# Shaping a minibinder for an archaeal CBS domain protein

The target is a CBS domain-containing protein, or one domain of it, from unclassified Candidatus Bathyarchaeota.

Target sequence: MCPVKKEESTVSLKVDEVMIKEVITIDENATVKEAAEVMNKFEIGCLIAVRKGKAMGIITERDILKRVVAESKNAGKTKVKDVMSSPLVVVEPNMELEEAVKLMFQMKIKKLPVVDGKRLVGLITLTDIARFQPQMMKILKQLARRQTTPKSMKKVIDYYVV

Starting minibinder, 69 residues: SAEEELEDFLERYVLPYFDLDKPEDREFFEELIMIFARADPEYFQGSEEELREKARRMVERLRERQRRQ

The predicted pose of the binder on its target:
Amino acid sequence: MCPVKKEESTVSLKVDEVMIKEVITIDENATVKEAAEVMNKFEIGCLIAVRKGKAMGIITERDILKRVVAESKNAGKTKVKDVMSSPLVVVEPNMELEEAVKLMFQMKIKKLPVVDGKRLVGLITLTDIARFQPQMMKILKQLARRQTTPKSMKKVIDYYVV
Amino acid sequence: SAEEELEDFLERYVLPYFDLDKPEDREFFEELIMIFARADPEYFQGSEEELREKARRMVERLRERQRRQ
């Protein structure tokens, strides 16, 4: 007896197909000055803070502006871990791209580290997703129709509350 | 216009995730519009400053529409 194939589309993009794989990191015990120097060297506005390869948080130019410069703190003495955004919300490489976008909207986050087991393997951003313009519009239309909680969202929240 | 088409799309498909009376939601929504604007210049044209101003005005229009609901 042959199974009857459903007419539903089964092909969608996964996080690992869109993510940035060469993620620039910084040790969480590094100074904010060192973080700013790395951001400038690589012309990027965001670093993943790590401890022995494990993603611990995200530090951005906006975090530095708000939490160091505006508060008159010394960038050479302030550590990344004291300024970075945490607890860290992460996704897995095999998550559906649609579910990652829904998570970003629900959590109001533009950037999500991608973690496979204990290992940081990438970074997915709304900017990178938007570069797949026809797919981004399709994703947003599908989200508006479905209004479901992403499966991986609950799993991530349960495991990465810091 | 392309700008009006984006605004209608965002109102229909994206706005339900947001409460634009909250400053944090307005800030995020503005950045989202900028992401769309930078990704496809057919929606917006202009300098970064002009694009930002257009995005702010769009958020305010969407906020007003959301209030009338």
């Amino acid at each position: 007896m042959c199974p009857v194939k459903k007419e539903e589309s089964t092909v969608s993009l996964k996080v690992d197909e869109v993510m940035i794989k060469e993620v620039i990191t910084i040790d969480e015990n590094a100074t904010v000055k060192e973080a700013a120097e790395v951001m400038n060297k690589f012309e990027i506005g965001c670093l993943i803070a790590v401890r022995k390869g494990k993603a611990m948080g995200i530090i951005t130019e906006r975090d530095i502006l708000k939490r160091v410069v505006a508060e008159s703190k010394n960038a050479g003495k302030t550590k990344v871990k004291d300024v970075m955004s945490s607890p860290l919300v992460v996704v897995e490489p095999n998550m559906e791209l649609e579910e990652a976008v829904k998570l970003m909207f629900q959590m109001k986050i533009k950037k999500l580290p991608v973690v496979d087991g204990k290992r940081l393997v990438g970074l997915i951003t709304l900017t990178d997703i938007a570069r797949f313009q026809p797919q981004m519009m399709k994703i947003l239309k599908q989200l508006a129709r479905r209004q479901t909680t992403p499966k991986s969202m609950k799993k991530v929240i349960d495991y990465y509350v810091v | 216009s392309a700008e009006e088409e984006l605004e209608d799309f965002l109102e229909r498909y994206v706005l339900p995730y947001f409460d634009l009376d909250k400053p944090e939601d307005r800030e995020f929504f503005e950045e989202l519009i900028m992401i769309f604007a930078r990704a496809d210049p057919e929606y917006f044209q202009g300098s970064e400053e002009e694009l930002r101003e257009k995005a702010r005005r769009m958020v305010e229009r969407l906020r007003e529409r959301q209030r009338r609901q």

The site is mostly helical. Target residues F105, L126, A130, M136, M137 and L140 offer a hydrophobic surface, accompanied by a loop carrying K108, I109 and K110, and by the charged R62. The binder meets it with its first two helices and adjoining loops.

All structures and binding changes here are computed from modelled interfaces, not measured. Each variant swaps binder residues in the working design, meaning the best design so far.

## Variant 1

Problem: What follows from F18E in a loop, with I35T and F36Y in helix 2?

Solution: Predicted affinity decreases sharply, and no reliable pose emerges. Originally, F18 rests against target F105 and K108, I35 against L126, and F36 against M136 and M137. Each swap adds polarity to a largely hydrophobic contact, a likely cause. The starting design stays.

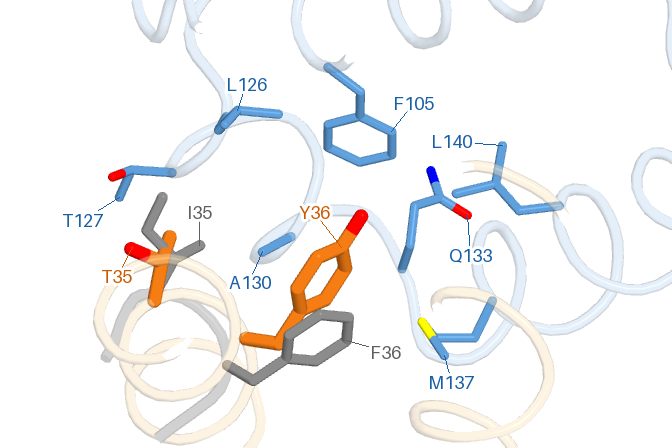
F36Y and I35T near target L126 and M137, with old side chains gray, new ones orange and target residues blue. Here and below, any dashes link polar atoms that lie close in one sampled model; the discussion ignores those that don't recur across predictions.

## Variant 2

Problem: How does F36L fare alone?

Solution: It comes out ahead in the prediction and becomes the working design. Phenylalanine packs against target M136 and M137, whereas leucine only grazes Q133 and M136. Elsewhere, binder D25 gains contact with target K108. The smaller, still hydrophobic side chain may let helix 2 settle better.

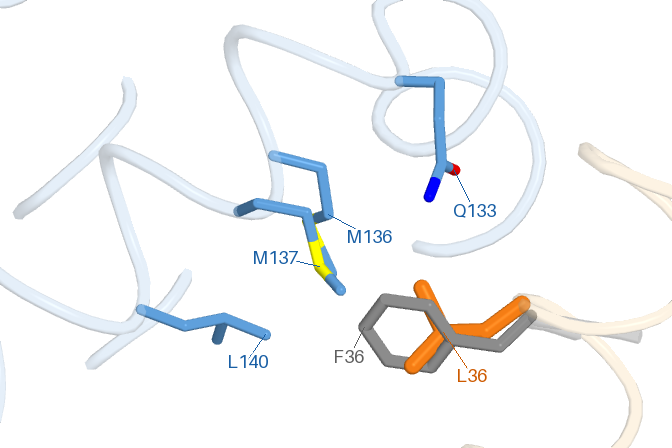
F36L beside target Q133, M136, M137 and L140.

## Variant 3

Problem: What do R12N, E31R and L32Q do together?

Solution: Predicted affinity decreases steeply, with no dependable placement of the binder. Beforehand, R12 and E31 merely brush target A144 and K110, respectively, while L32 lies against target F105. A polar amide beside that ring is a plausible cost, as is arginine near lysine, but neither is isolated.

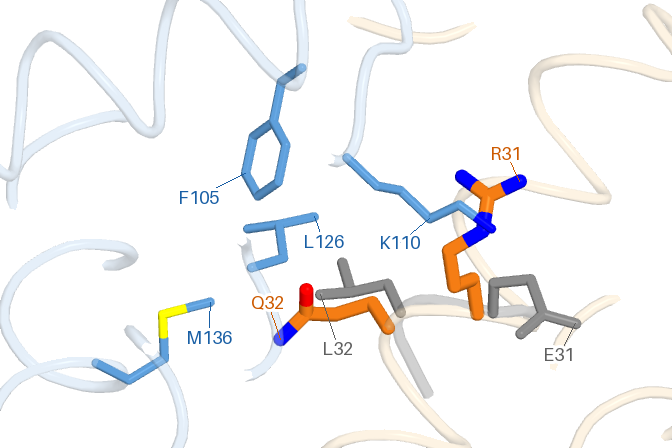
L32Q and E31R, overlaid on the earlier pose, near target F105 and K110.

## Variant 4

Problem: Helix 2 receives L36T and A39L. What results?

Solution: The variant comes out far behind in the prediction, its pose uncertain. In the working design, L36 lightly touches target Q133 and M136, and A39 sits against target A130. Threonine is more polar and less suited to helices, while leucine may crowd the space alanine occupies.

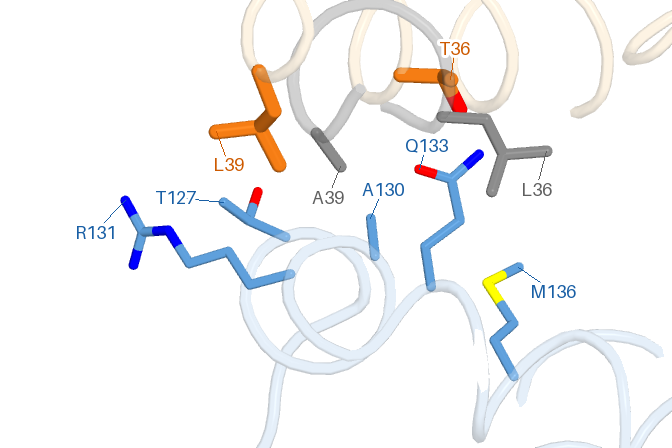
A39L and L36T facing target A130, Q133 and M136.

## Variant 5

Problem: Do F18I, L20F and E31R help or hurt?

Solution: Predicted affinity decreases greatly, and the complex cannot be placed reliably. The swaps remove the F18 ring from target F105 and K108 and put positive charge near target K110; either could matter. Binder L20 has no lasting target contact to lose.

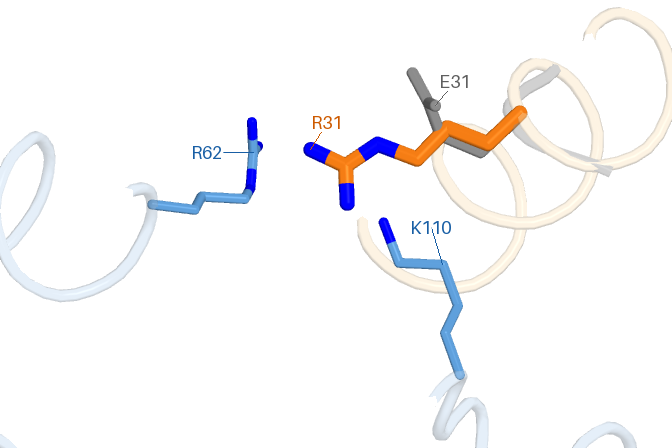
E31R, superimposed on the earlier pose, with target R62 and K110.

## Variant 6

Problem: How does helix 1 respond to L6F and Y17A?

Solution: This pair falls far behind in the prediction, without a trustworthy pose. L6 only skims target M137, but Y17 lies against target K102, F105 and L143 and hydrogen-bonds to the L143 backbone. Alanine cannot span that surface, which probably contributes, although added bulk at position 6 may too.

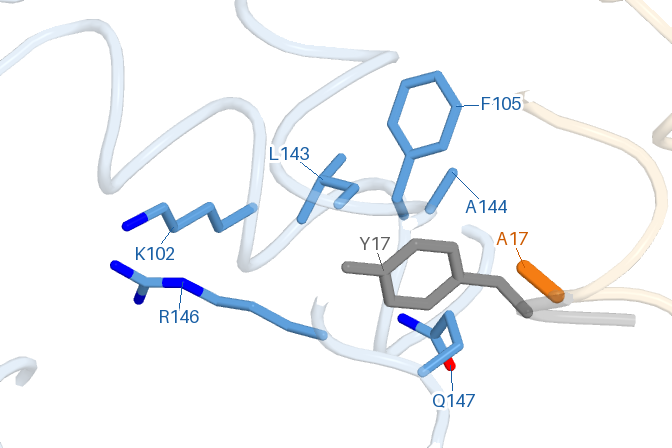
Y17A among target K102, F105 and L143.

## Variant 7

Problem: F18Y adds one hydroxyl. What is its effect?

Solution: Predicted affinity decreases. Tyrosine keeps contact with target K108 but trades packing against F105 for a hydrogen bond to its backbone, and the binder shifts. Binder F9 moves from target M137 and K141 to F105 and A144, Y13 loses target K141, and Y17 gains a hydrogen bond to target Q106. The new bonds apparently do not repay the disturbed packing.

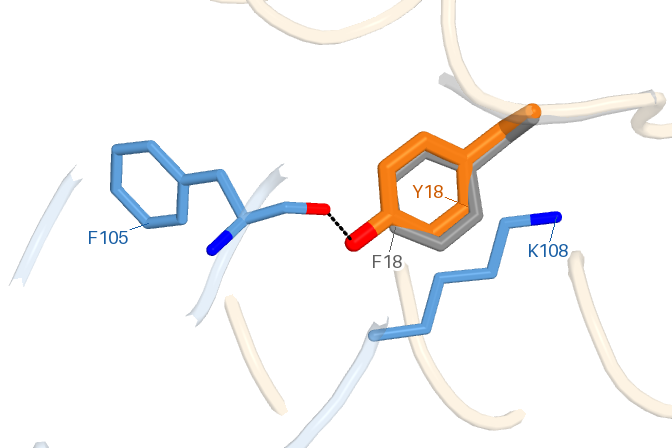
F18Y beside target F105 and K108, with the old binder overlaid on the new pose.

## Variant 8

Problem: Where do R12N and E27K leave the design?

Solution: They leave it behind in the prediction. E27 forms a salt bridge with target R62, which the like-charged lysine cannot keep. Position 12 loses its faint contact with target A144, and binder Y17 stops packing against target L143. The charge reversal seems the likelier cause.

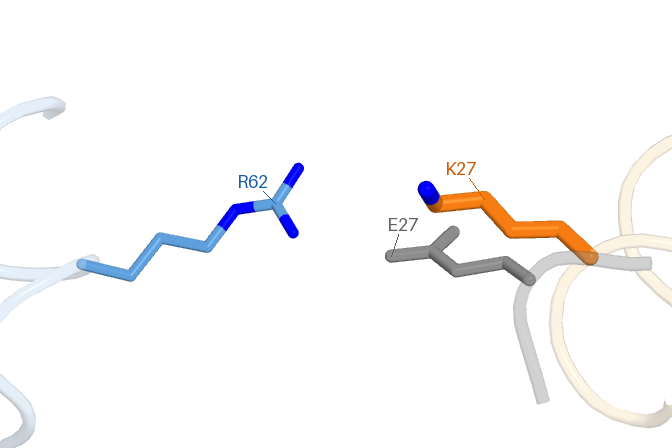
E27K and target R62.

## Variant 9

Problem: What happens with F28Y and A39M in helix 2?

Solution: Predicted affinity decreases. Y28 retains the ring's contacts with target F105, K108, I109, K110 and L126, adding hydrogen bonds to the M104 and I109 backbones. M39 reaches beyond target A130 to R131 and Q133, while binder Y17 loses packing against target L143. Burying a hydroxyl or accommodating methionine may cost more than the added contacts return.

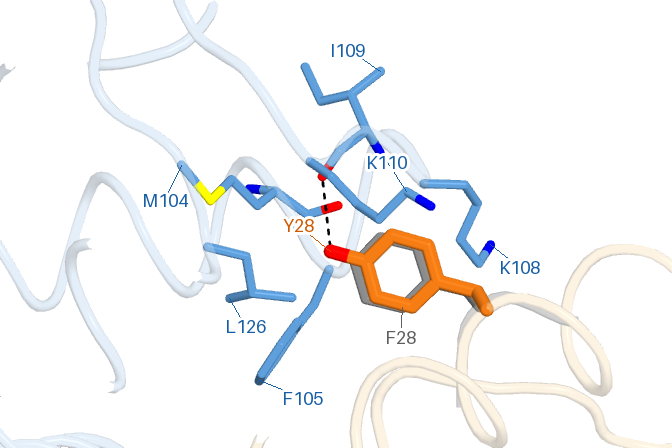
F28Y with target M104, F105, K108, I109, K110 and L126.

## Variant 10

Problem: How do Y13K, D25A and Y43W fare together?

Solution: They come out far behind in the prediction, with no convincing pose. Y13K replaces a ring lying against target K141 and A144 with a potentially repulsive charge. D25A removes a salt bridge to target K108, and Y43W enlarges a residue touching target M137. Any of these could contribute.

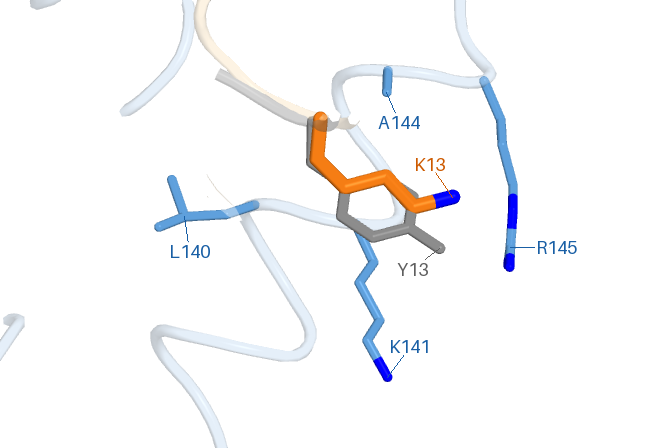
Y13K, placed on the earlier pose, near target L140, K141, A144 and R145.

## Variant 11

Problem: What comes of F9L and P16S in helix 1, with F29M in helix 2?

Solution: Predicted affinity increases, and all three swaps enter the working design. L9 preserves the contacts with target M137, L140 and K141, while positions 16 and 29 have no persistent target contact before or after. Binder Y17 gains packing against target Q106 and a hydrogen bond from its own backbone to target K108. Replacing the neighboring proline may free that backbone, though no swap is tested alone.

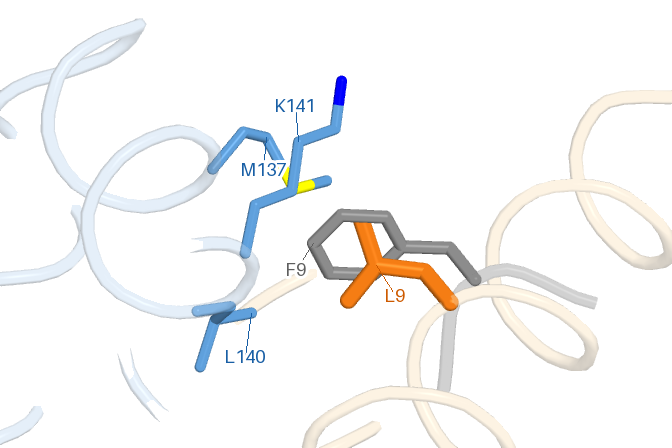
F9L against target M137, L140 and K141.

## Variant 12

Problem: Which way do Y13N, D25H and L32I move the prediction?

Solution: Predicted affinity decreases sharply. Position 13 loses target A144, and H25 touches target K108 without the former salt bridge. I32 still meets target F105, but binder F18 loses that residue and F28 loses target L126. Several weakened contacts probably add up.

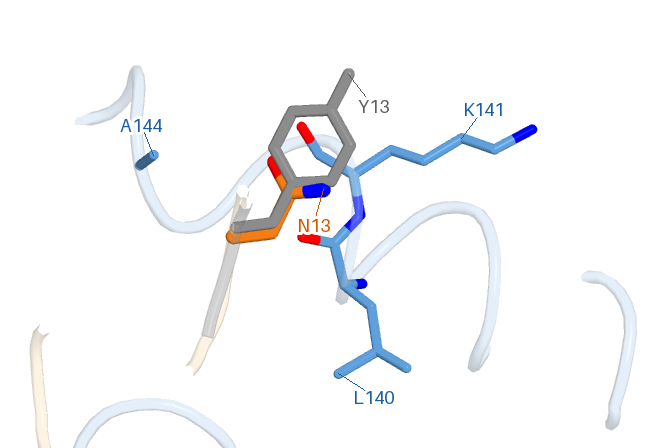
Y13N beside target L140, K141 and A144.

## Variant 13

Problem: What is the outcome of Y17F, I35L and E53A?

Solution: The variant comes out behind in the prediction. F17 keeps the tyrosine's contacts, including the backbone hydrogen bond to target K108. L35 touches target T127 as well as L126, and position 53, in helix 3, makes no sustained target contact. These contacts do not explain the decline.

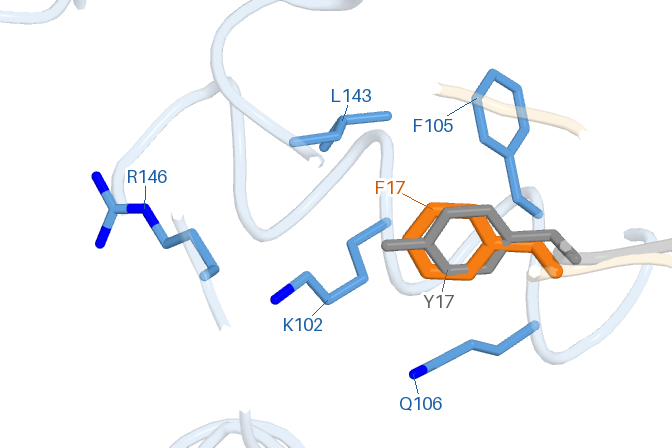
Y17F with target K102, F105, Q106 and L143.

## Variant 14

Problem: How do the adjacent swaps R12E and Y13N perform?

Solution: Predicted affinity decreases. Position 12 still grazes target A144, and N13 still reaches target L140, K141 and A144. The unchanged partners offer no explanation, though a small amide probably covers them less well than an aromatic ring.

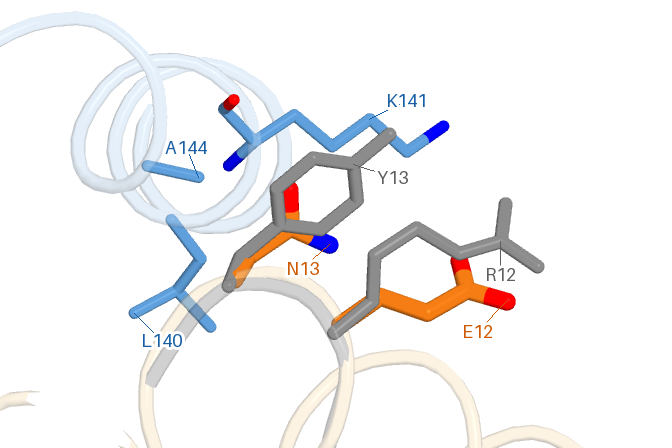
Y13N and R12E near target L140, K141 and A144.

## Variant 15

Problem: What if helix 2 takes I35V and A39I?

Solution: The design drops far behind in the prediction. I35 packs against target L126, whereas the shorter valine only brushes L126, T127 and A130. I39 keeps target A130 and adds Q133 and M136, with a backbone hydrogen bond to Q133. Looser packing at 35, crowding at 39, or both may be responsible.

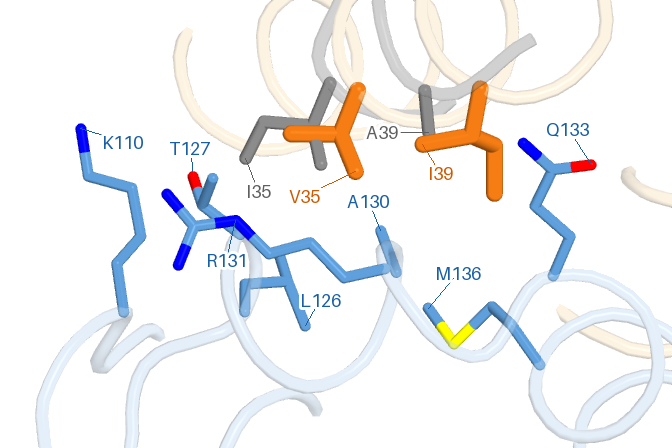
A39I and I35V facing target L126, A130, Q133 and M136.

## Variant 16

Problem: What do E30I in helix 2 and E42R in the following loop bring?

Solution: Predicted affinity increases, and both join the working design. Neither position holds a steady target contact before or after, so contacts do not explain the gain. Altered overall charge or binder stability is a possibility.

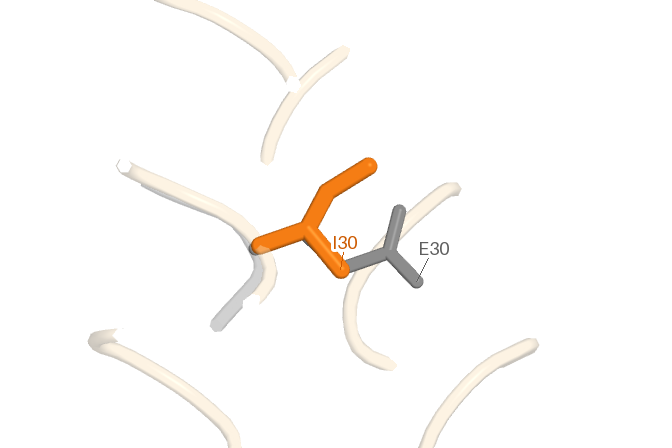
E30I, with no target residue close enough to draw.

## Variant 17

Problem: What does F28A do alone?

Solution: Predicted affinity decreases greatly, and no reliable pose remains. The F28 ring links target F105 and L126 with loop residues K108, I109 and K110. A methyl group cannot fill that space, so this lone swap points to F28 as an anchor.

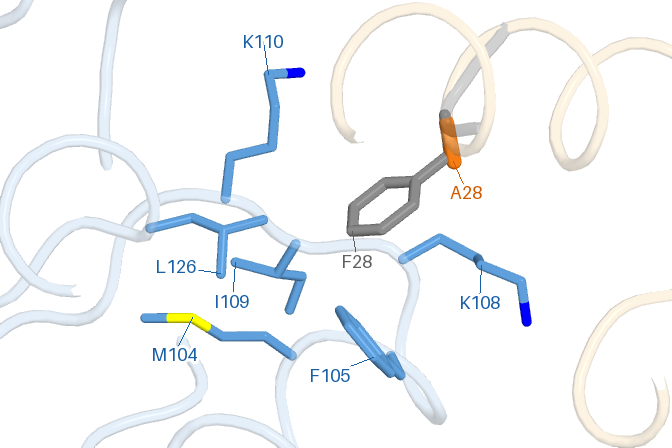
F28A, overlaid on the earlier pose, amid target F105, K108, I109, K110 and L126.

## The resulting design and what the target favors

The best design carries F9L, P16S, F29M, E30I, F36L and E42R. It comes out far ahead of the start in the prediction, with a confidently modelled interface.

Final sequence: SAEEELEDLLERYVLSYFDLDKPEDREFMIELIMILARADPRYFQGSEEELREKARRMVERLRERQRRQ

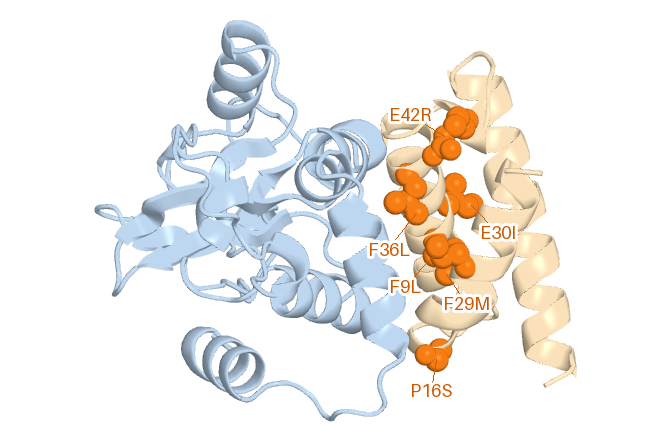
The final complex, with the target pale blue, the binder pale orange and side chains that differ from the start as orange spheres.

The predictions favor an aromatic cluster around target F105 and the nearby loop: phenylalanine at binder positions 28 and 18, with tyrosine at 17. Binder Y13 covers target K141 and A144. Aliphatic side chains complete the face, with L9, V14 and L36 meeting target L140, and L32 and I35 meeting target L126. Alanine appears to suit position 39, opposite target A130, and acidic D25 and E27 pair with target K108 and R62.

Single swaps support the choices at 18, 28 and 36; the rest are inferred from contacts and combined swaps. On that evidence, the predictions disfavor stripping the rings at 13, 17, 18 or 28, adding polarity to the hydrophobic face, enlarging position 39 and breaking the salt bridges. They favor preserving close hydrophobic packing over adding hydrogen bonds that disturb it.